Side-chain changes in a minibinder against BetI

A helical glycine, with no side chain to fill the space above it, left a hollow among the aliphatic residues of the target, the HTH-type transcriptional regulator BetI from Actinomycetes. Small alanines and charged side chains surrounded this hollow.

Target sequence: MAKVDSGQRRREVAEAVWRVVRRGGLEQASVRNVAEEAGLSMGSLRHYFATQADLLSFTMRAVIERVGQRIAALPDEPDPRRRAERVLAELLPLDAERAAENEVWLAFTARAQVDAGLRAVRDEGYAALRAGCRALVEGLAGVADVETETDRLHALLDGLAVHMAVRPDLATADRARAVIARHLDDLEA

Starting minibinder, 65 residues: MTKEEKAFEAAKEYFDAGMTVEEAYEEFKKRFPDADDEDDRLFMAALFYFYFYDYGYVALKRRER

The two are predicted to dock like this:
């Protein structure tokens, strides 16, 4: 019988990592805890992850992939303003799942400031989000300074994500949507 | 071909094929086994650009698969 390929094993590990993170946060994503969750020996899992930094980078990349896949699967929307609103909603912690993704991003980003082994994946996520923001800005009519408006939108999203993590009682989903709507109104003006 | 052009062309190919992010990244690493961190960053940026700009196309391709 053919062995399960490395791609399927990778997806099984990614799902196990996600369950551990959802339950206890990024700090619980150890080789031991993930192996237990996946039903794998630690030896099998260490074959994929020599260090905790390897596992943390895998975790962050899995979050990046989850977000990208969710956006790629959105239904067609011919109105660029509505497309921007729908895509941006996938990037904000508007439900429990997206909130968990946001907490991974924030925690990983902070650790990457002091762990050079994590910076490549953080920079990858930063670049992906910035490129996505550029695509949204370019899709809107009449935007004069695409570079600056890309940076503005990117910064706004990061700021909202932090606020919603730190003060969810004030930075509610409704408030975040209102801020986004106002920002898009300004871009279209 | 610059690193940016390489990354963009690969990302467009995999996006047009309806690949998931995971499939596209795996294919990129197979095709460019010596890709460094900058290649990876440029590839992901290009892929997300296409997803944000024209995400309805990918949903259509995956439904047809």

All structures and binding effects described here were predicted by computation, and none was measured.

The binder made most of its contacts through its third helix, with others from its second helix and nearby loops. In each round, a variant was compared with the best design so far, called the reference, and its mutations were carried forward only if it did better.

Round 1 introduced Y49->W/F52->W into the binder's third helix, and predicted binding was weaker. In the reference, binder F52 sat over target G132, surrounded by I71, V87, L91 and L136, while binder Y49 hydrogen-bonded to target E138. The variant could not be placed reliably. Tryptophan may have been too large for the hollow or unable to reproduce the hydrogen bond, but the pair did not separate these possibilities.

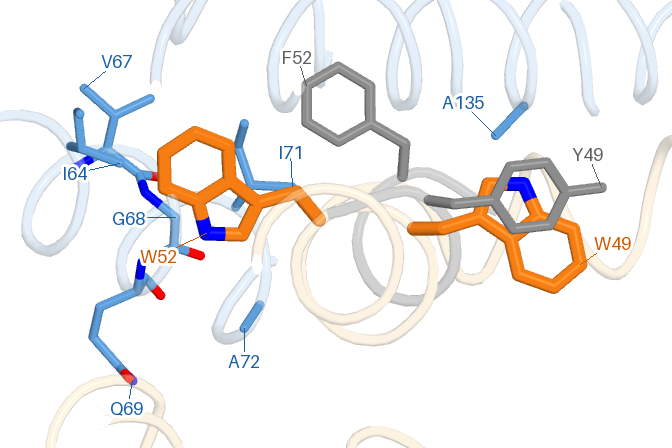
Binder Y49->W/F52->W overlaid on the reference pose, with old side chains gray, new ones orange, and target residues, including I71, A72 and A135, blue. Dashes in these pictures mark polar contacts in a single prediction; only those that persist from model to model count as bonds in the text.

In round 2, F52->Q was disfavored by the calculation. No dependable binding geometry emerged, so the explanation rested on chemistry: a polar amide would find few hydrogen-bond partners among the aliphatic target side chains that had enclosed the phenyl ring.

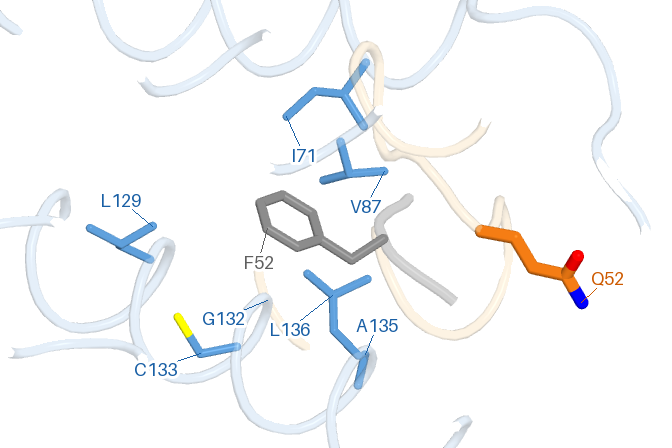
Binder F52->Q on the reference pose, among target I71, V87, G132 and L136.

Round 3 tested Y55->R in the loop after the third helix, and predicted binding was essentially unchanged. The tyrosine had rested against target I71, R83, V87 and the stretch from L74 to E77. Arginine only grazed target D76, and binder D54 came near that same acidic residue. Giving up the ring cost little, which suggested that its broad contact had brought little net benefit. The reference kept Y55.

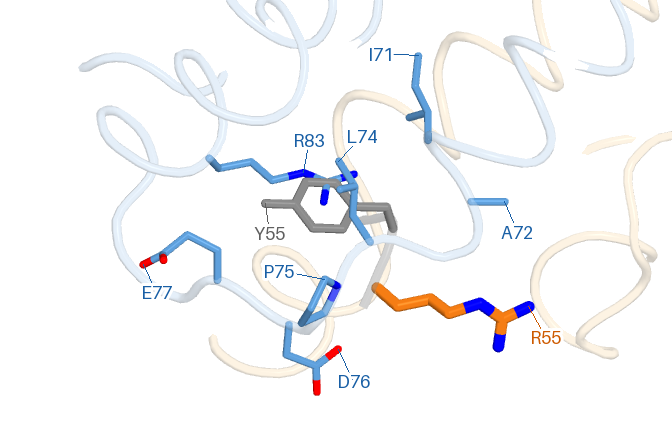
Binder Y55->R beside target L74, P75, D76, E77 and R83.

With M44->V/F52->Y in round 4, the modelled interface deteriorated. Binder M44 had lain against target E124, and F52 had filled the hollow, but the positions of their replacements were uncertain. Tyrosine would bring a hydroxyl into nonpolar surroundings and valine would shorten the reach at position 44, so either could have been responsible.

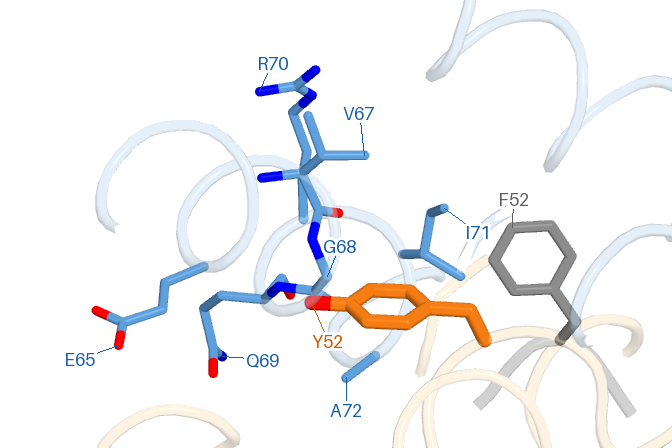
Binder F52->Y on the reference pose, with target G68, I71 and A72.

Round 5 took M44->V alone, which also underperformed in silico. Again the complex was not resolved with confidence. Valine is short and branches close to the backbone, so it plausibly could not lie along target E124 as methionine had. This mutation was sufficient for a loss, leaving the separate effect of tyrosine at binder position 52 unknown.

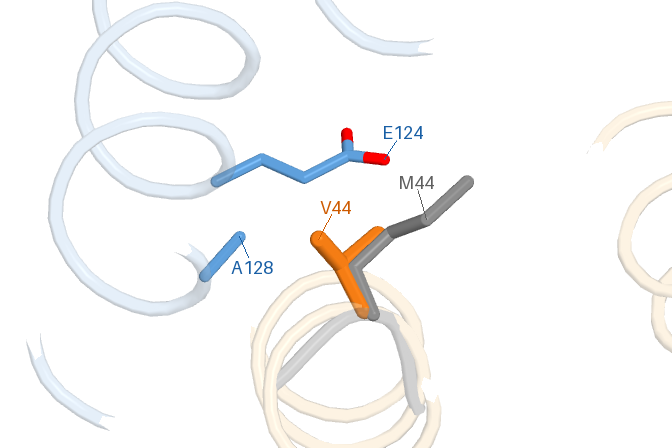
Binder M44->V on the reference pose, near target E124 and A128.

Y49->L, in round 6, was computed to be unfavorable. The binder's tyrosine had stretched across target A131, R134 and A135 to form its hydrogen bond with E138. Leucine's placement was unreliable, but it has neither a flat ring to cover the alanines nor a hydroxyl to offer the carboxylate, and either absence may have mattered.

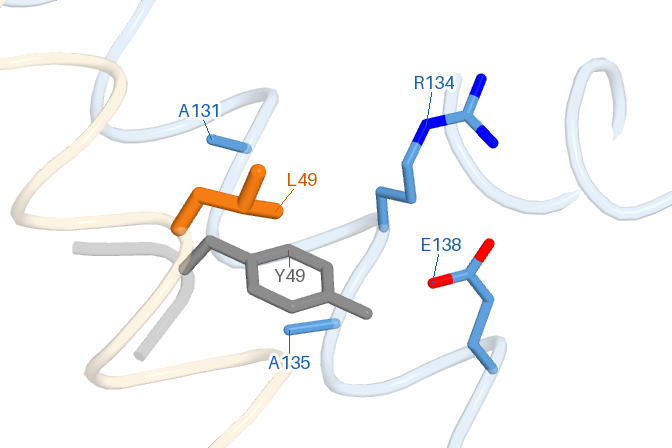
Binder Y49->L facing target A131, R134, A135 and E138.

Round 7 combined E22->K/R41->A and left predicted binding about where it was. Binder E22, on the second helix, had formed salt bridges with target R10 and R11 while sitting near the like charge of E65. Binder R41 had leaned on target D123 and A127. Reversing a charge in such mixed surroundings might trade one attraction for another, although no trustworthy structure was available to confirm this. Neither mutation was retained.

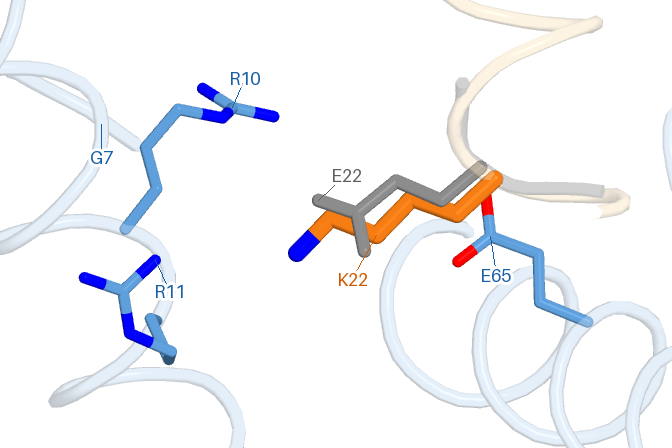
Binder E22->K near target R10, R11 and E65.

Predicted binding weakened in round 8, with F48->M/F52->N. Binder F48 had covered target I64, G68 and A128, one helical turn from F52 in its hollow. The variant had no well-defined pose. Removing both rings probably eroded a continuous nonpolar surface, though the share due to position 48 could not be determined.

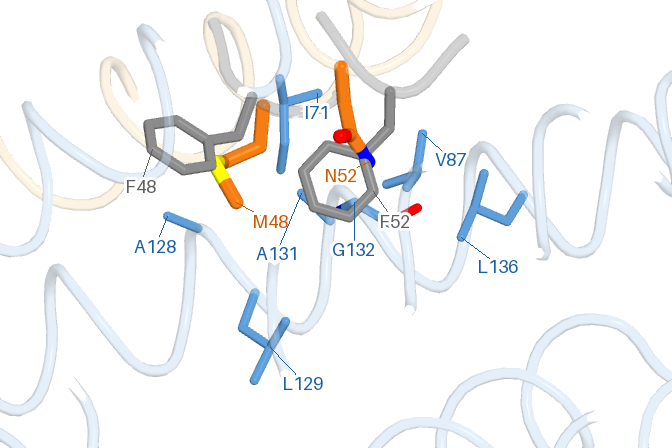
Binder F48->M/F52->N on the reference pose, with target I71, V87, A128 and G132.

Round 9 made the mutation Y55->P, and the modelled interface improved greatly. In place of tyrosine's broad contact along the target loop, proline rested only on target R83. Elsewhere, binder V21 gained a backbone hydrogen bond to target Q69. Proline restricts backbone rotation, so it may have held the binder's loop in a shape that let the helices seat better. That would also fit the lack of gain from flexible arginine. This variant became the reference.

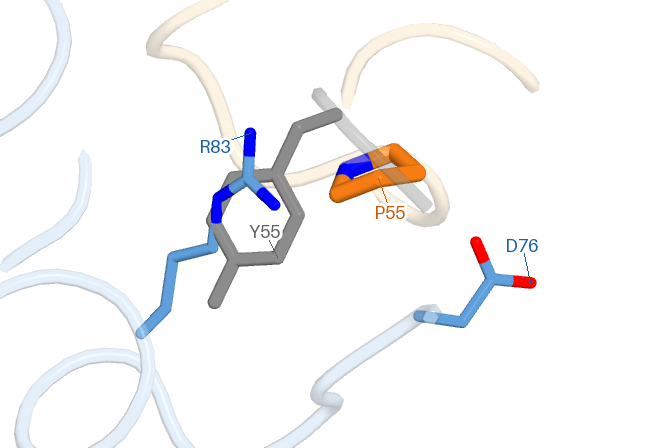
Binder Y55->P near target D76 and R83, with the old binder overlaid on the new pose.

In round 10, Y49->F/D54->F was strongly disfavored by the calculation. Phenylalanine at binder position 49 kept the ring but lacked the hydroxyl that had bonded to target E138. Binder D54, in the loop, had only brushed target E77 and R83, charged neighbors poorly suited to a phenyl group. With the variant's placement uncertain, the loss could not be assigned to either change.

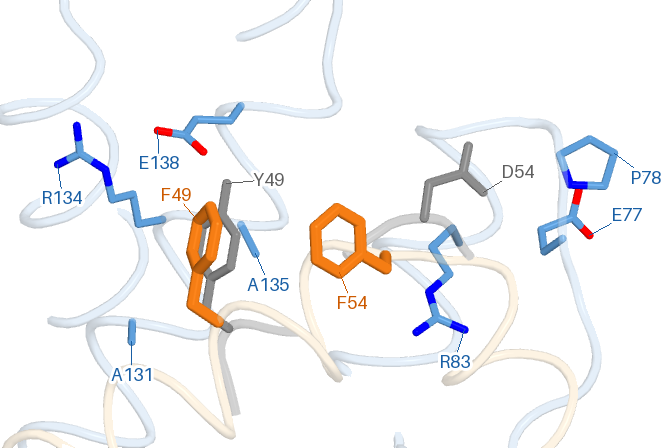
Binder Y49->F/D54->F on the reference pose, with target E77, R83, A135 and E138.

Y51->I outperformed the reference in silico in round 11 and was carried forward. Tyrosine, near the end of the binder's third helix, had touched target A72 and made a backbone hydrogen bond to R83. Isoleucine preserved both interactions and also reached target I71. A compact aliphatic side chain apparently fitted this nonpolar rim better than a long ring with a polar tip.

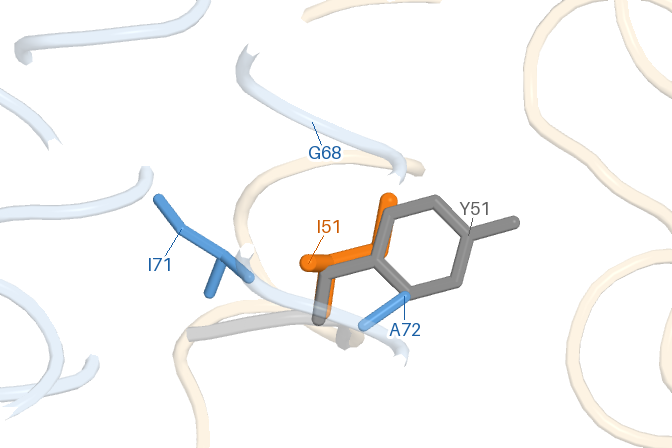
Binder Y51->I against target G68, I71 and A72.

Round 12 brought D40->Y/R41->M, and predicted binding was stronger. Binder D40 had held a negative charge close to target E124, whereas the neutral tyrosine touched that glutamate only lightly. Methionine kept arginine's contacts with target D123 and A127 but lost the one with E124. Relief of charge repulsion was a plausible cause, although neither mutation was tested alone. Both entered the reference.

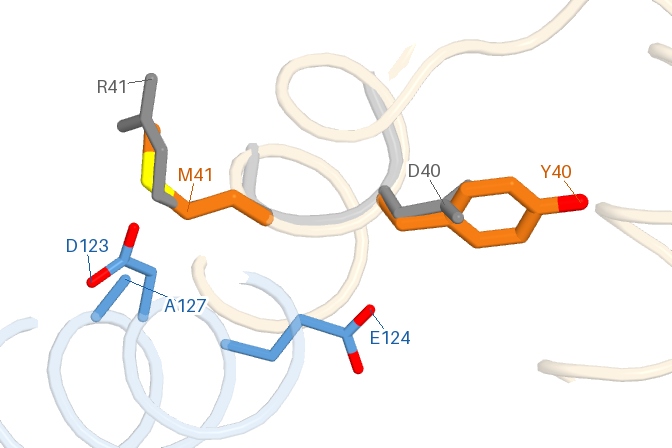
Binder D40->Y/R41->M beside target D123, E124 and A127.

The modelled interface deteriorated with E22->Y/Y49->M in round 13. Tyrosine at binder position 22 lay against target R10 and E65, but the salt bridges to R10 and R11 were gone. Methionine at position 49 merely skimmed target A131 and A135, with no hydrogen bond to E138. Each mutation gave up a polar interaction, and the remaining contacts apparently did not compensate.

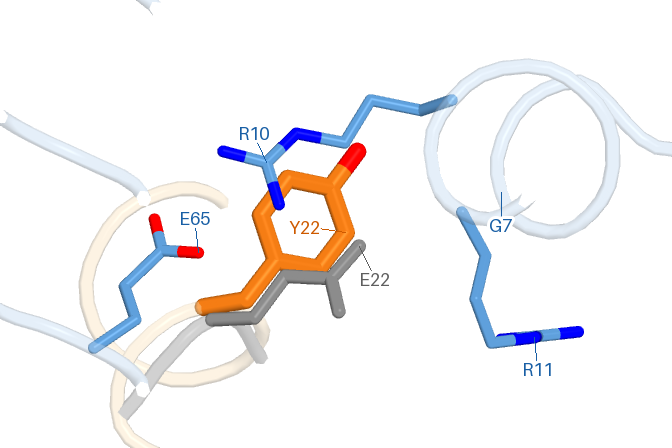
Binder E22->Y near target R10, R11 and E65.

Round 14, M41->N/F52->S, underperformed by a wide margin in silico. Serine kept the backbone hydrogen bond to target R83 and the contact with G132, but lost phenylalanine's hold on I71, V87, L91 and L136. Asparagine met target E124 instead of D123 and A127. Binder E22 and Y49 also lost their packing against target E65 and A131, respectively. An underfilled hollow was a likely cause, though position 41 may have contributed.

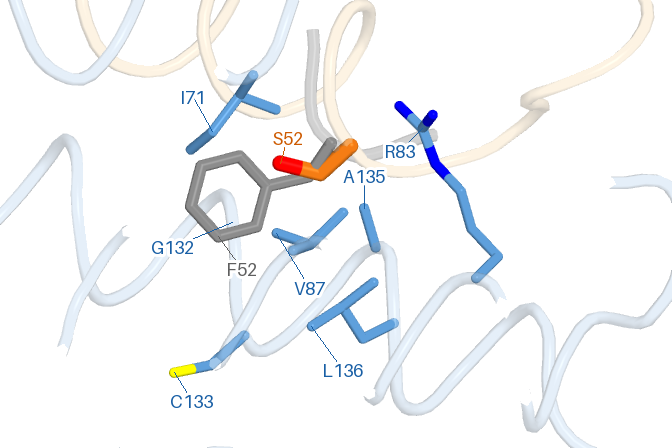
Binder F52->S among target I71, R83, V87, G132 and L136.

In round 15, F52->G made predicted binding far weaker. The variant had no credible placement, and glycine had no side chain to put in the space above target G132. As a single mutation, it showed how much depended on this binder position, probably through nonpolar burial and perhaps also because glycine destabilizes helices.

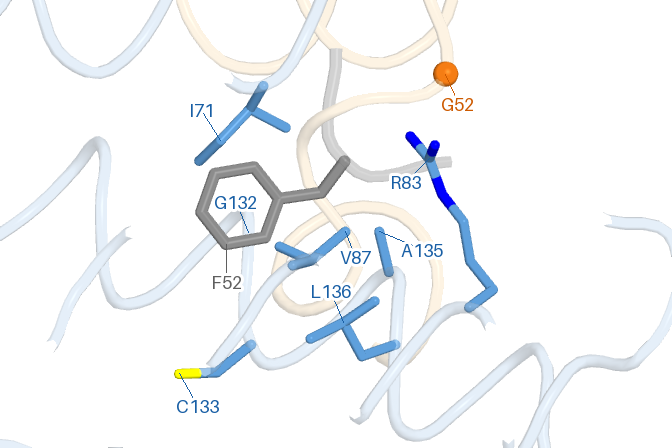
Binder F52->G on the reference pose, among target I71, V87, G132 and L136.

Y25->Q/Y53->E was computed to be highly unfavorable in round 16. Binder Y25, on the second helix, had lain against target R61 and hydrogen-bonded to it, while glutamine made no lasting contact. Binder Y53 had rested on target A135, but glutamate only brushed A135 and R83. The backbone hydrogen bond from binder V21 to target Q69 also gave way to simple packing. The second helix may have lost an anchor, although the added negative charge could also have been costly.

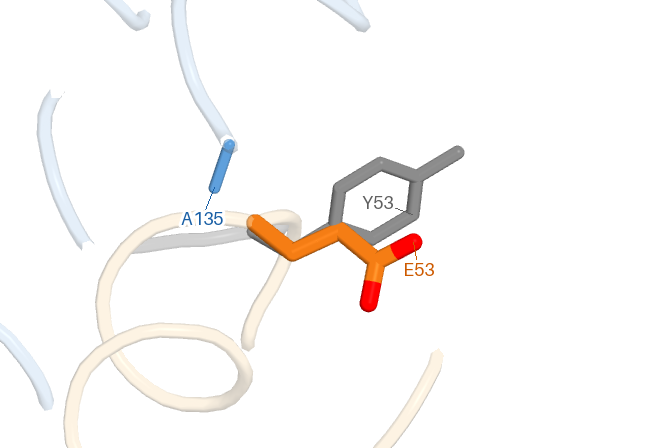
Binder Y53->E beside target A135.

Round 17 tried M44->F, which the calculation neither favored nor disfavored. Phenylalanine maintained the contact with target E124 and added one with R61, while binder E22 lost its packing against target E65. Taken with the valine result, this suggested that position 44 needed sufficient reach more than a particular shape. The reference kept methionine.

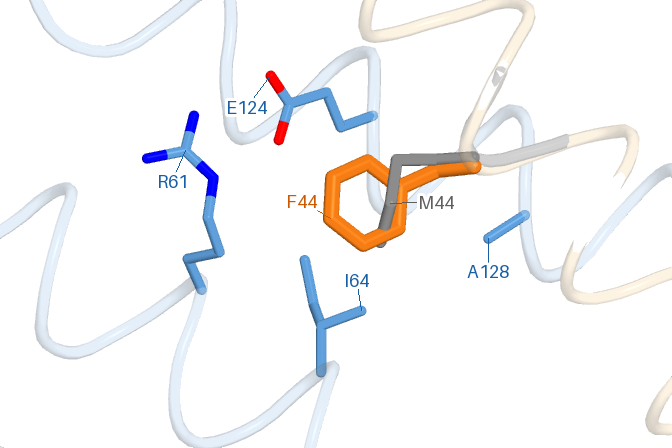
Binder M44->F with target R61, I64, E124 and A128.

In round 18, I51->L/Y53->K improved the modelled interface, and both mutations were kept. Leucine touched target A72 but gave up isoleucine's contact with I71 and its backbone hydrogen bond to R83. Lysine only grazed target R83 and A135, where tyrosine had rested on A135. The gains lay nearby: binder P55 now reached target L74 and V87, and binder V58 met target A72. Meanwhile, binder V21 and F52 lost their backbone hydrogen bonds to target Q69 and R83, and binder Y49 left target R134. Closer packing around the loop may have outweighed these losses, but the contacts did not fully explain the result or single out either mutation.

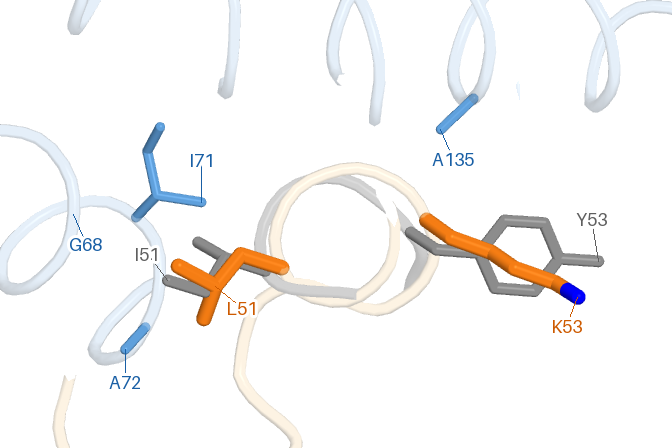
Binder I51->L/Y53->K with target G68, I71, A72 and A135.

The best design overall carried D40->Y/R41->M/Y51->L/Y53->K/Y55->P relative to the start. Its predicted binding was far stronger, and its interface was modelled with confidence.

Final sequence: MTKEEKAFEAAKEYFDAGMTVEEAYEEFKKRFPDADDEDYMLFMAALFYFLFKDPGYVALKRRER

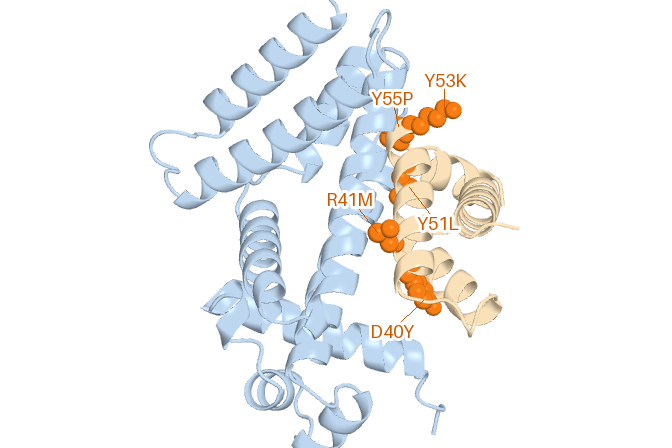
The whole final complex, with the target pale blue, the binder pale orange, and side chains that differ from the start as orange spheres.

Against this target, the predictions favored a helix that placed phenylalanine at binder position 52 over target G132, among I71, V87, L91, L129 and L136. Every variant that replaced it did worse, though only glutamine and glycine were tested alone. They also favored binder Y49, whose hydroxyl reached target E138, and a long nonpolar side chain, methionine or phenylalanine, at position 44. Binder F48 over target I64, G68 and A128, and binder Y25 against target R61, appeared worth preserving, on the weaker evidence of paired mutations.

Around that core, the calculation preferred proline at binder position 55 and an aliphatic residue at 51, facing target A72. Uncharged residues at binder positions 40 and 41, beside target D123 and E124, were favored as a pair, as was lysine at 53 together with leucine at 51. The predictions argued against emptying the hollow or putting a polar group in it, replacing the tyrosine at 49, and shortening position 44 to valine.